# Nanobody mutations at the DotH interface

The target is the type IV secretion protein DotH from Alphaproteobacteria.

Target sequence: MIRDYRRRVDESQKAAAMPPSGFRARPISDSVRMSLKSNQALQTLYTTPNTVSVMAFYDRTGKAWPIASFVVGRADSFQVYALQEGSNQIAVTPLVTHGYSNLIISLVEEDRPIVINLETSDTKTHFRRDITVEGYGPNAAVSPTEVSVKEPPSNGTMMAFAQGADLPRSAIKLRTSDSNVEAWLLDGAYYLRTSDTYTSPSPQAMLTGPGGVHAVKIKPSPVVLISRNGTISRVRISQ

Starting nanobody, numbered sequentially rather than by an antibody scheme: DVQLQASGGGSVQAGGSLRLSCVASQNILDFNSMGWYRQVPGSQRERVALIAQLYTFYAGSVEGRFTISRDNAKNSIYLQMNNLKPEDSAVYYCRARSLQDYWGQGTQVTVSS

The predicted pose of the binder on its target:
Amino acid sequence: MIRDYRRRVDESQKAAAMPPSGFRARPISDSVRMSLKSNQALQTLYTTPNTVSVMAFYDRTGKAWPIASFVVGRADSFQVYALQEGSNQIAVTPLVTHGYSNLIISLVEEDRPIVINLETSDTKTHFRRDITVEGYGPNAAVSPTEVSVKEPPSNGTMMAFAQGADLPRSAIKLRTSDSNVEAWLLDGAYYLRTSDTYTSPSPQAMLTGPGGVHAVKIKPSPVVLISRNGTISRVRISQ
Amino acid sequence: DVQLQASGGGSVQAGGSLRLSCVASQNILDFNSMGWYRQVPGSQRERVALIAQLYTFYAGSVEGRFTISRDNAKNSIYLQMNNLKPEDSAVYYCRARSLQDYWGQGTQVTVSS
Repeated sequence: MIRDYRRRVDESQKAAAMPPSGFRARPISDSVRMSLKSNQALQTLYTTPNTVSVMAFYDRTGKAWPIASFVVGRADSFQVYALQEGSNQIAVTPLVTHGYSNLIISLVEEDRPIVINLETSDTKTHFRRDITVEGYGPNAAVSPTEVSVKEPPSNGTMMAFAQGADLPRSAIKLRTSDSNVEAWLLDGAYYLRTSDTYTSPSPQAMLTGPGGVHAVKIKPSPVVLISRNGTISRVRISQ
Repeated sequence: DVQLQASGGGSVQAGGSLRLSCVASQNILDFNSMGWYRQVPGSQRERVALIAQLYTFYAGSVEGRFTISRDNAKNSIYLQMNNLKPEDSAVYYCRARSLQDYWGQGTQVTVSS
């Protein structure tokens, strides 16, 4: 009789410690990659009462990307805060048992917002979600110096043109008057590949890859000059 | 069209103080961030300080001596520069970041020994 009473008291205390909705949400800790392009799929952060869900933001080099600001759609349904100024982490706790909202996050020096759906779930909760954002944040090794080109070509892009391999799918091959000079149109610029010495017009960027082959980024021009054995040659480029 | 007007530069003795101001032509809450950069001839622009709603940055060479702040009602940011050193001499540029970068015209800071 006494042993049954203690067992019943223990079971009642365990039940009283459970949330009223009977949450047994499975914890999730995951990593996702996110593009800031306008057609990306929305991500959902699952939250559970009496727990805290954390998102942490990183740039493509793996460095912390601090949060500039955020806006929560239903502040009466979700408590949202950064742990401190300069944090790359945002904490979310639901204030209701069946909440739906969104969270708009602006990262430092990135104007395109991240939109996250917020949902209270009975079955799963994100304890932590690490988000790697395509781009470079303020802590990246990349210099903050602004070059005149809106976005400098990545070493991978220029090296791809120098190697003639793994070219961007959006690159459009152009016609040239010299078989030793290849050209492409990509993002409003001409990219040239040649083993000859490039002379004119002034390049926006230039890289020499394996085998001494040059990749050159220029503003569109119908003619470029190369030097071969000390002789200047005109190369016509057409679409 | 965003305009940024920087002021408050000048000459000062080492150890002195200056306060730079930058006034924007629009509500500065619309920017992701604002900040101060500096440049000496022959060098790249250096990020000195940056401010956003939840973020403040200082270059290591100025941390503890410079303080960035903003006044949303006046659409302005400030750089309080204390304990100035000759190596702080440069042209200081105000920057605002939104969909694109906006730069003010520079203001000269000269610190003499």

The binding verdicts here are computed from predicted structures, so neither structures nor outcomes are measurements.

## Leu54Tyr/Tyr55Trp

This mutant enlarges neighbouring residues in the binder's CDR2. Their original contacts are unknown because the starting design, the initial reference, cannot be placed reliably on DotH. The Leu54Tyr/Tyr55Trp mutations compromise predicted affinity for the target. Placement remains uncertain, so no contact explains the loss.

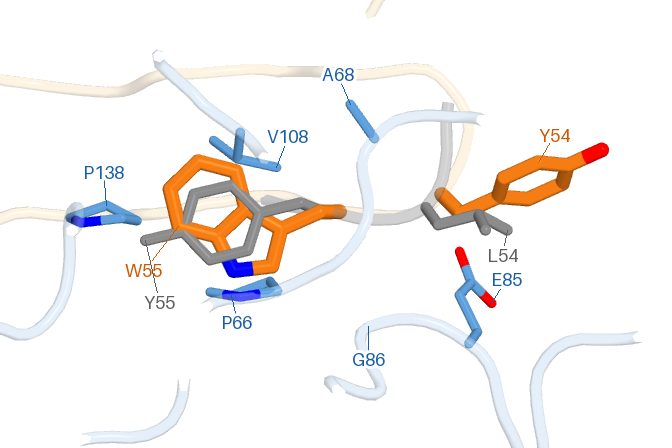
Leu54Tyr/Tyr55Trp, with old side chains in gray, new ones in orange, and target Pro66, Ala68, Glu85, Gly86, Val108 and Pro138 in blue. Here and below, any dashes link polar atoms that lie close in one sampled model; the discussion ignores those that don't recur across predictions.

## Gln53Ser/Arg97Ser

Serine replaces binder Gln53 in CDR2 and Arg97 in CDR3, neither of which has an assignable partner. In the predictions, Gln53Ser/Arg97Ser appears to compromise binding. The mutant gives up reach and a positive charge, but without a dependable pose neither can be blamed.

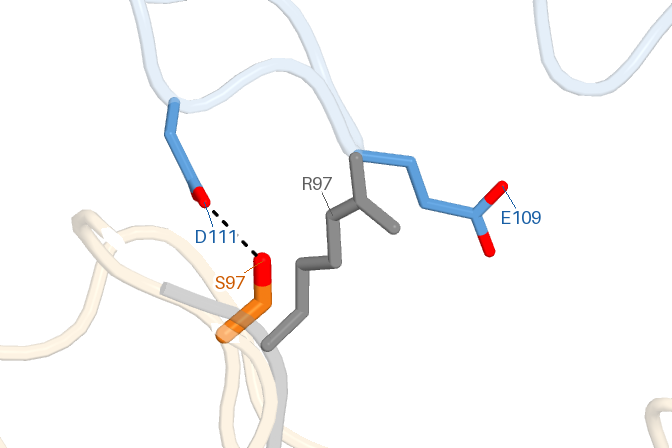
Arg97Ser with target Glu109 and Asp111.

## Ala52Ser/Thr56His

These CDR2 mutations add a hydroxyl at position 52 and an imidazole at 56, where the original contacts are also unknown. Introducing Ala52Ser/Thr56His into the binder lowers its computed affinity. No trustworthy binding mode emerges to suggest why.

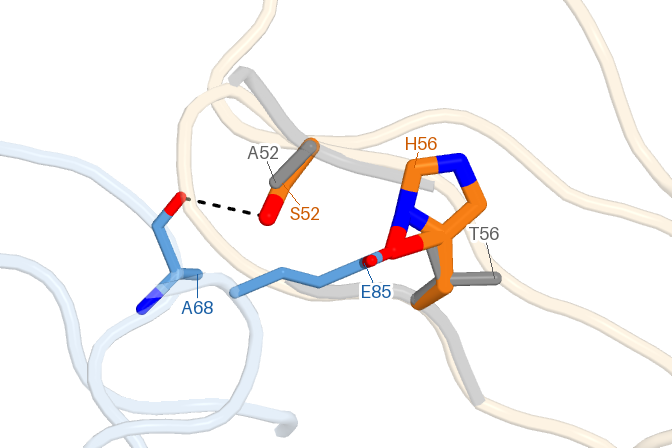
Ala52Ser/Thr56His with target Ala68 and Glu85.

## Ala52Ile/Leu54Ile

Binder Ala52 and Leu54, still without defined partners, both become β-branched isoleucine. In the Ala52Ile/Leu54Ile variant, the binder's modelled hold on the target is weaker. The complex is too uncertain to interpret, and the starting design remains the reference.

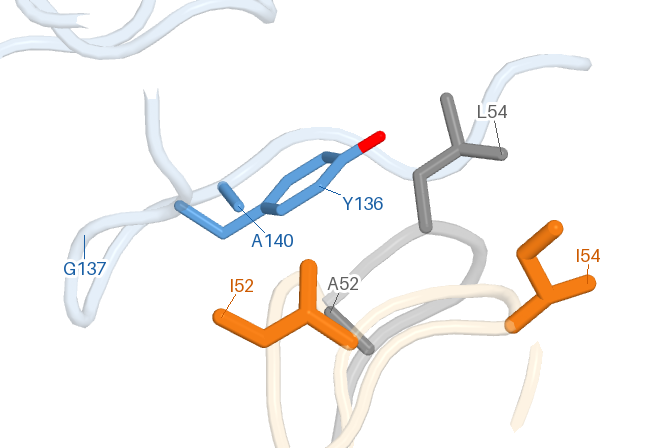
Ala52Ile/Leu54Ile with target Tyr136, Gly137 and Ala140.

## Leu99Gly

This mutation removes the side chain of CDR3 Leu99, whose contacts are unresolved. Predicted binding after Leu99Gly improves greatly, and the mutant becomes the reference.

The binder now adopts a well-defined pose, with the Gly99 backbone hydrogen-bonded to Asp111 in a target loop. Leucine may have been too bulky or nonpolar beside this acidic loop, or glycine may let CDR3 bend into a better fit.

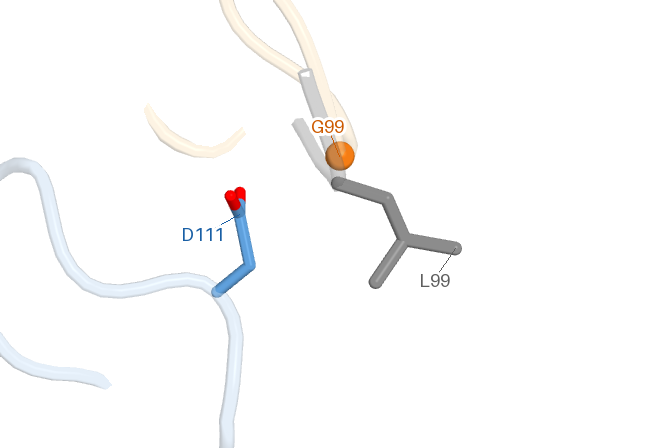
Leu99Gly with target Asp111.

## Leu54Phe/Ser98Asp

In the reference, binder Leu54 lies against target Ile67, Ala68, Ser69 and Phe70 and forms main-chain hydrogen bonds with Ala68 and Gly86. Binder Ser98 only grazes target Asp111. The computed verdict on Leu54Phe/Ser98Asp is strongly detrimental.

The defined pose is lost. Phenylalanine may fit the target strand less well, and aspartate may repel Asp111, but the two effects cannot be separated.

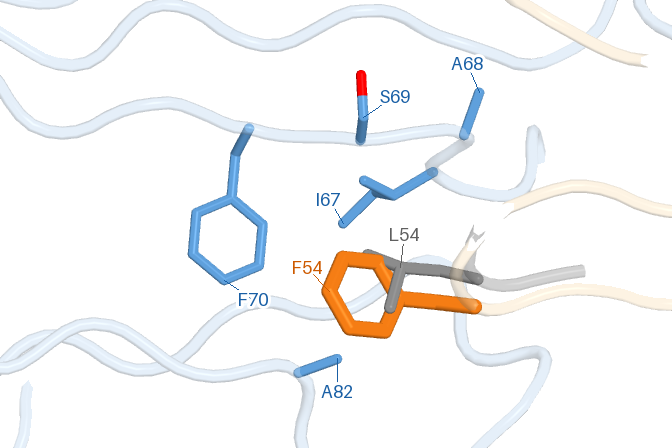
Leu54Phe with target Ile67, Ala68, Ser69, Phe70 and Ala82.

## Ser98Tyr/Gln100Gly

Ser98 and Gln100 flank Gly99 in CDR3, each making marginal contact with target Asp111. The Ser98Tyr/Gln100Gly mutations boost predicted affinity, and both are carried forward.

Tyr98 remains peripheral, while the Gly100 backbone gains a hydrogen bond to Asp111. A second glycine plausibly helps the main chain approach the carboxylate, although a contribution from tyrosine cannot be excluded.

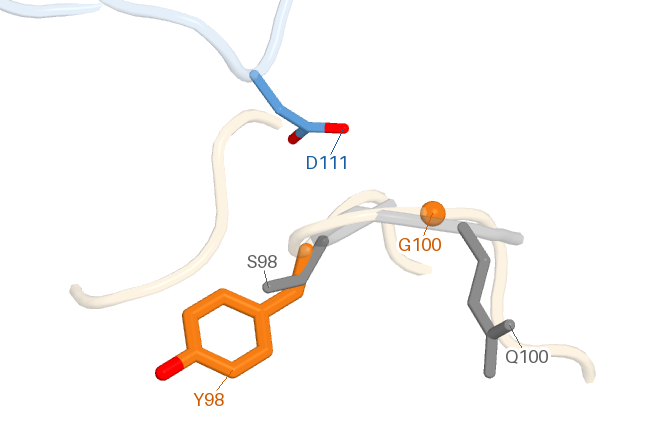
Ser98Tyr/Gln100Gly with target Asp111.

## Ser33Thr/Phe57Gly

CDR1 Ser33 hydrogen-bonds to target Glu109, whereas CDR2 Phe57 has no consistent contact with DotH. Ser33Thr/Phe57Gly appears to boost modelled binding and becomes the reference.

Thr33 keeps the hydrogen bond and adds packing against target Val108, while Gly57 gains no partner. Threonine's extra methyl group offers a simple explanation, though removing the phenyl ring could help indirectly.

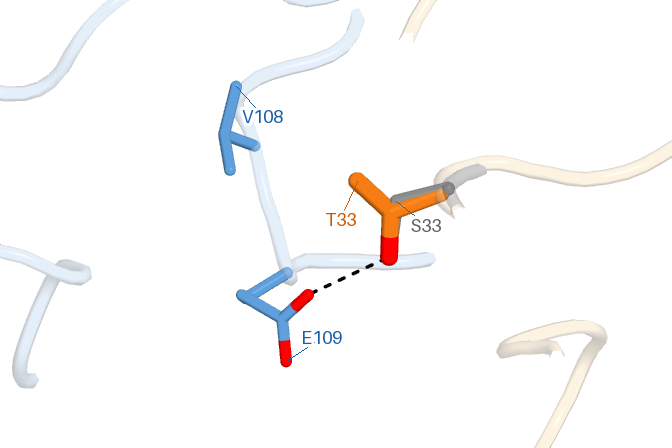
Ser33Thr with target Val108 and Glu109.

## Tyr55Ile

Binder Tyr55, changed here to isoleucine, rests against target Pro66 and Val108. Introducing Tyr55Ile sharply lowers predicted affinity.

The binder can no longer be placed with confidence. This single mutation isolates the importance of Tyr55, whose broad ring probably bridges nonpolar residues on two target loops in a way that shorter isoleucine cannot.

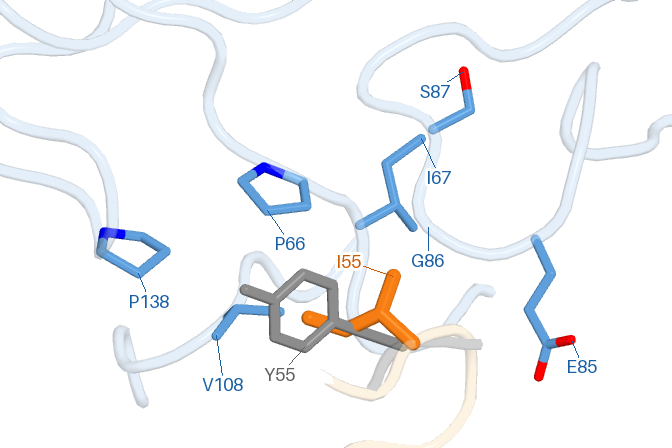
Tyr55Ile, overlaid on the reference pose, with target Pro66, Ile67, Glu85, Gly86, Ser87, Val108 and Pro138.

## Asn32Val

CDR1 Asn32 hydrogen-bonds to the target backbone at Leu107, Glu109 and Glu110. In the Asn32Val variant, the binder's hold is expected to be far weaker.

Val32 makes no lasting contact, and the pose shifts. Binder Thr33 and Tyr37 gain interactions with target Glu109, while binder Arg97 loses its packing against Asp111. The asparagine amide likely anchors CDR1 through bonds that valine's hydrocarbon side chain cannot form.

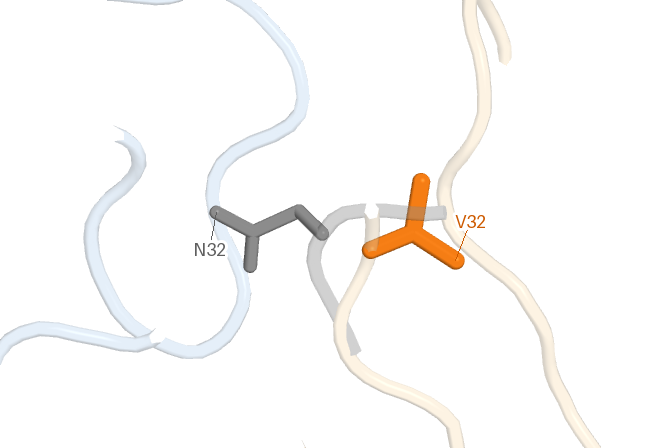
Asn32Val, with no target residue near enough to be drawn.

## Ala52Ser/Gly100Asn

Binder Ala52 sits against target Ala68, and the Gly100 backbone bonds to target Asp111. Computed binding after Ala52Ser/Gly100Asn deteriorates.

Ser52 still touches Ala68, but Asn100 loses the hydrogen bond, and binder Thr33 trades its Val108 packing for more contact with target Glu109. Neither glutamine nor asparagine makes the bond seen with Gly100, suggesting that this position favors flexibility. Ser52 may share the blame.

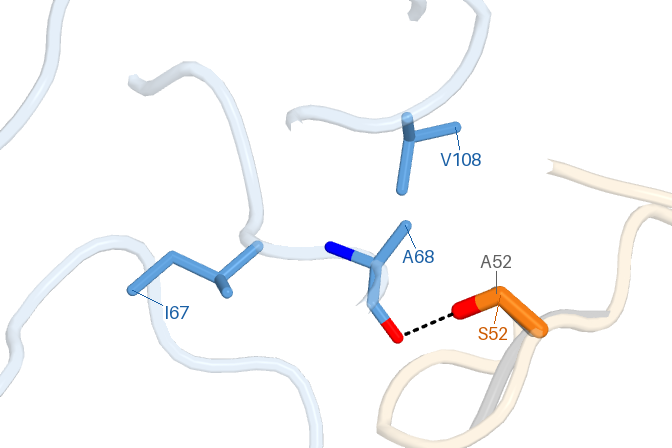
Ala52Ser with target Ile67, Ala68 and Val108.

## Leu54Ile/Arg97Met

Binder Leu54 covers target Ile67 through Phe70. Binder Arg97 lies along target Glu109 and Asp111, bonding to the former's backbone and forming a salt bridge with the latter. The predicted effect of Leu54Ile/Arg97Met is roughly inconsequential, and the reference stands.

In a shifted pose, Ile54 keeps the main-chain bonds and touches Ile67 and Phe70, while Met97 packs against target Glu109, Glu110 and Asp111. That packing, with new hydrogen bonds from binder Thr33 and Tyr37 to Glu109, may offset the lost salt bridge.

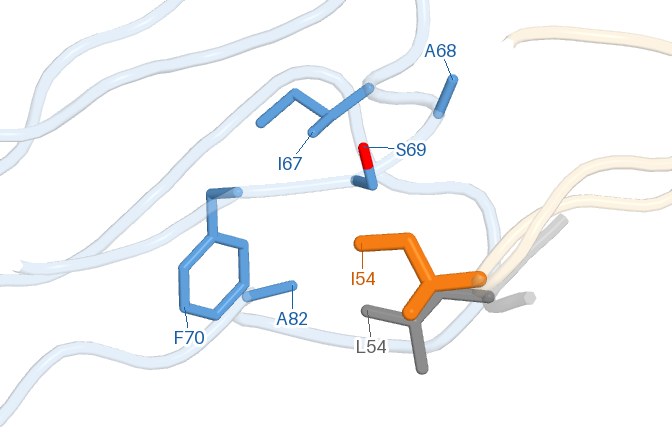
Leu54Ile with target Ile67, Ala68, Ser69, Phe70 and Ala82.

## Asn32Thr/Ala52Val

β-Branched residues replace binder Asn32, which bonds to the target backbone, and Ala52, which touches target Ala68. The Asn32Thr/Ala52Val mutations severely compromise modelled affinity.

No reliable pose remains. Threonine is polar but probably cannot reproduce the amide's reach and bonding pattern, consistent with Asn32Val. Crowding by Val52 could also contribute.

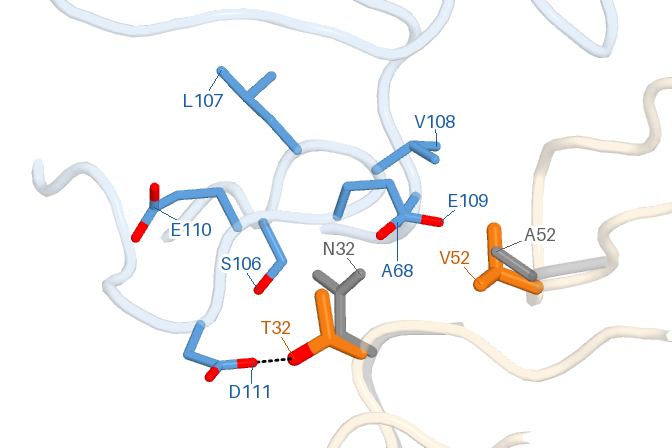
Asn32Thr/Ala52Val with target Ala68 and Ser106 through Asp111.

## Tyr98His/Asp101Glu

In CDR3, Tyr98 just brushes target Asp111, and Asp101 has no regular partner on DotH. Tyr98His/Asp101Glu appears to boost predicted binding, and both mutations enter the reference.

His98 stays marginal. Glu101 comes close to target Glu109, a nominally unfavorable pairing of like charges, but binder Arg97 gains a salt bridge to that same residue. A small loop adjustment may make the attraction outweigh the repulsion, though neither mutation can be credited alone.

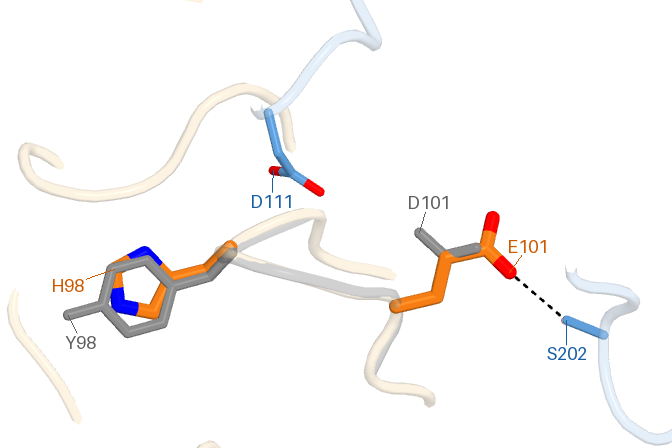
Tyr98His/Asp101Glu with target Asp111 and Ser202.

## Tyr55Asn/Gly99Arg

Binder Tyr55 contacts target Pro66 and Val108, while Gly99 bonds through its backbone to target Asp111. Introducing Tyr55Asn/Gly99Arg greatly lowers computed affinity.

The pose shifts. Asn55 touches target Pro66 and Gly86 and bonds to the backbone of Ile67 and Ser87, but loses Val108. Arg99 retains the Asp111 bond. The new polar contacts probably cannot replace the aromatic packing, and renewed bulk at 99 may add to the cost.

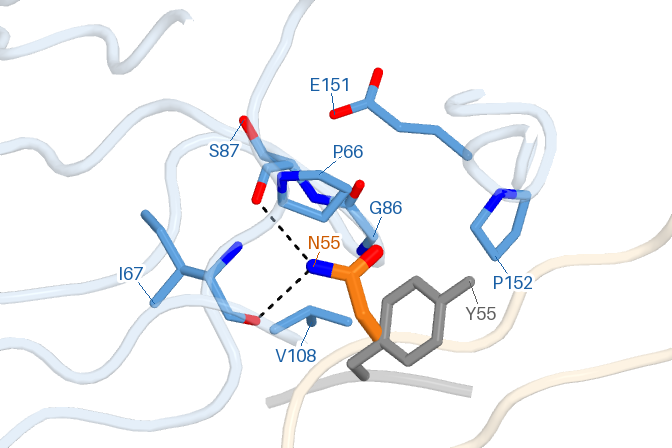
Tyr55Asn with target Pro66, Ile67, Gly86, Ser87, Val108, Glu151 and Pro152.

## Leu50Arg/Thr56Ser

In CDR2, Leu50 leans on target Glu109 and Thr56 scarcely reaches target Glu85. In the Leu50Arg/Thr56Ser variant, the binder's predicted hold is essentially unchanged, and the mutations are not kept.

Arg50 preserves the packing and adds a salt bridge to Glu109, which is no longer close to binder Glu101. Ser56 remains peripheral. These seemingly favorable contacts do not explain the lack of a gain.

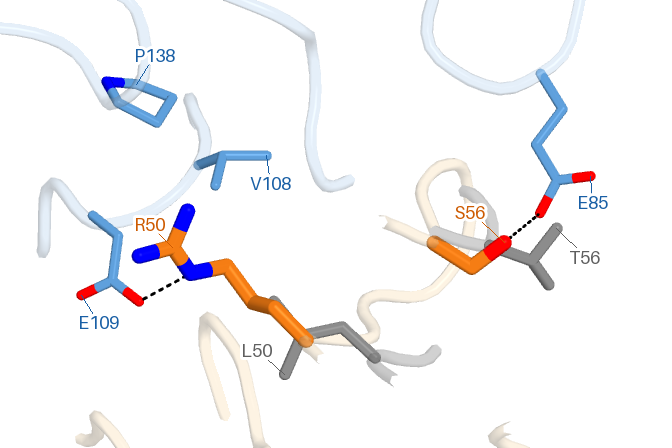
Leu50Arg/Thr56Ser with target Glu85, Val108, Glu109 and Pro138.

## Leu54Phe/Gly99Asp

Binder Leu54 now packs against target Ala68, Ser69 and Phe70, and Gly99 bonds to target Asp111. Modelled binding after Leu54Phe/Gly99Asp deteriorates.

Both positions keep their backbone hydrogen bonds, but Phe54 loses the Ala68 packing and Asp99 brings a negative charge beside Asp111. Poorer fit, repulsion or both could be responsible.

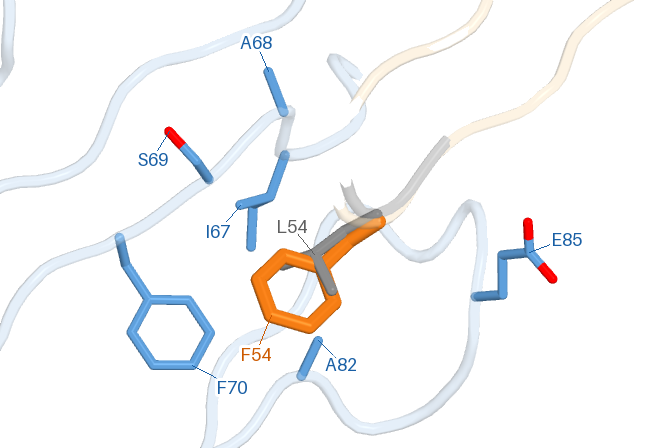
Leu54Phe with target Ile67, Ala68, Ser69, Phe70, Ala82 and Glu85.

## Ser33Thr/Phe57Gly/Ser98His/Leu99Gly/Gln100Gly/Asp101Glu

The best design overall is the reference established by Tyr98His/Asp101Glu. It has a confidently modelled interface and is predicted to bind far better than the starting nanobody.

Final sequence: DVQLQASGGGSVQAGGSLRLSCVASQNILDFNTMGWYRQVPGSQRERVALIAQLYTGYAGSVEGRFTISRDNAKNSIYLQMNNLKPEDSAVYYCRARHGGEYWGQGTQVTVSS

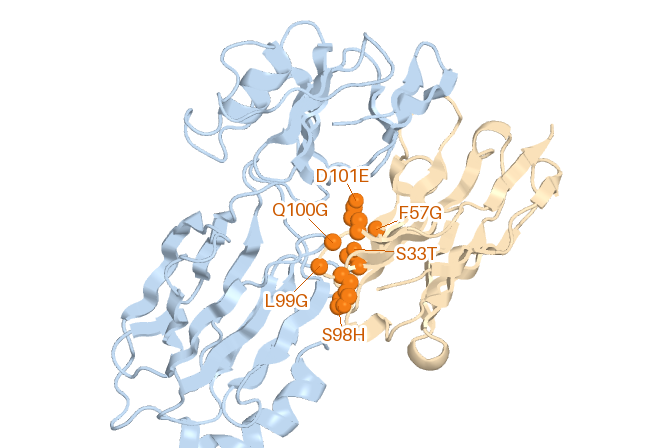
The whole complex, with DotH in pale blue, the binder in pale orange and side chains that differ from the start as orange spheres.

## What the predictions favor against DotH

Around target Pro66 through Phe70, the predictions favor backbone pairing supported by nonpolar packing. Binder Gln53 and Leu54 supply the main-chain hydrogen bonds. Position 54 suits leucine and seems to tolerate isoleucine, position 55 suits a tyrosine spanning target Pro66 and Val108, and position 52 is safest as alanine.

Along target Leu107 through Asp111, they favor asparagine at binder position 32 to engage the backbone, threonine at 33 to combine packing with hydrogen bonding, and glycines at 99 and 100 to bring the main chain to Asp111. Binder Arg95 and Arg97 complement the acidic side chains, although mutants that remove or add a salt bridge here can rank about the same.

Single mutations give the firmest support for keeping binder Asn32, Tyr55 and Gly99. Paired mutations argue more tentatively against aromatic residues at 54, larger residues at 52 or 100, and aspartate at 98 or 99 beside target Asp111.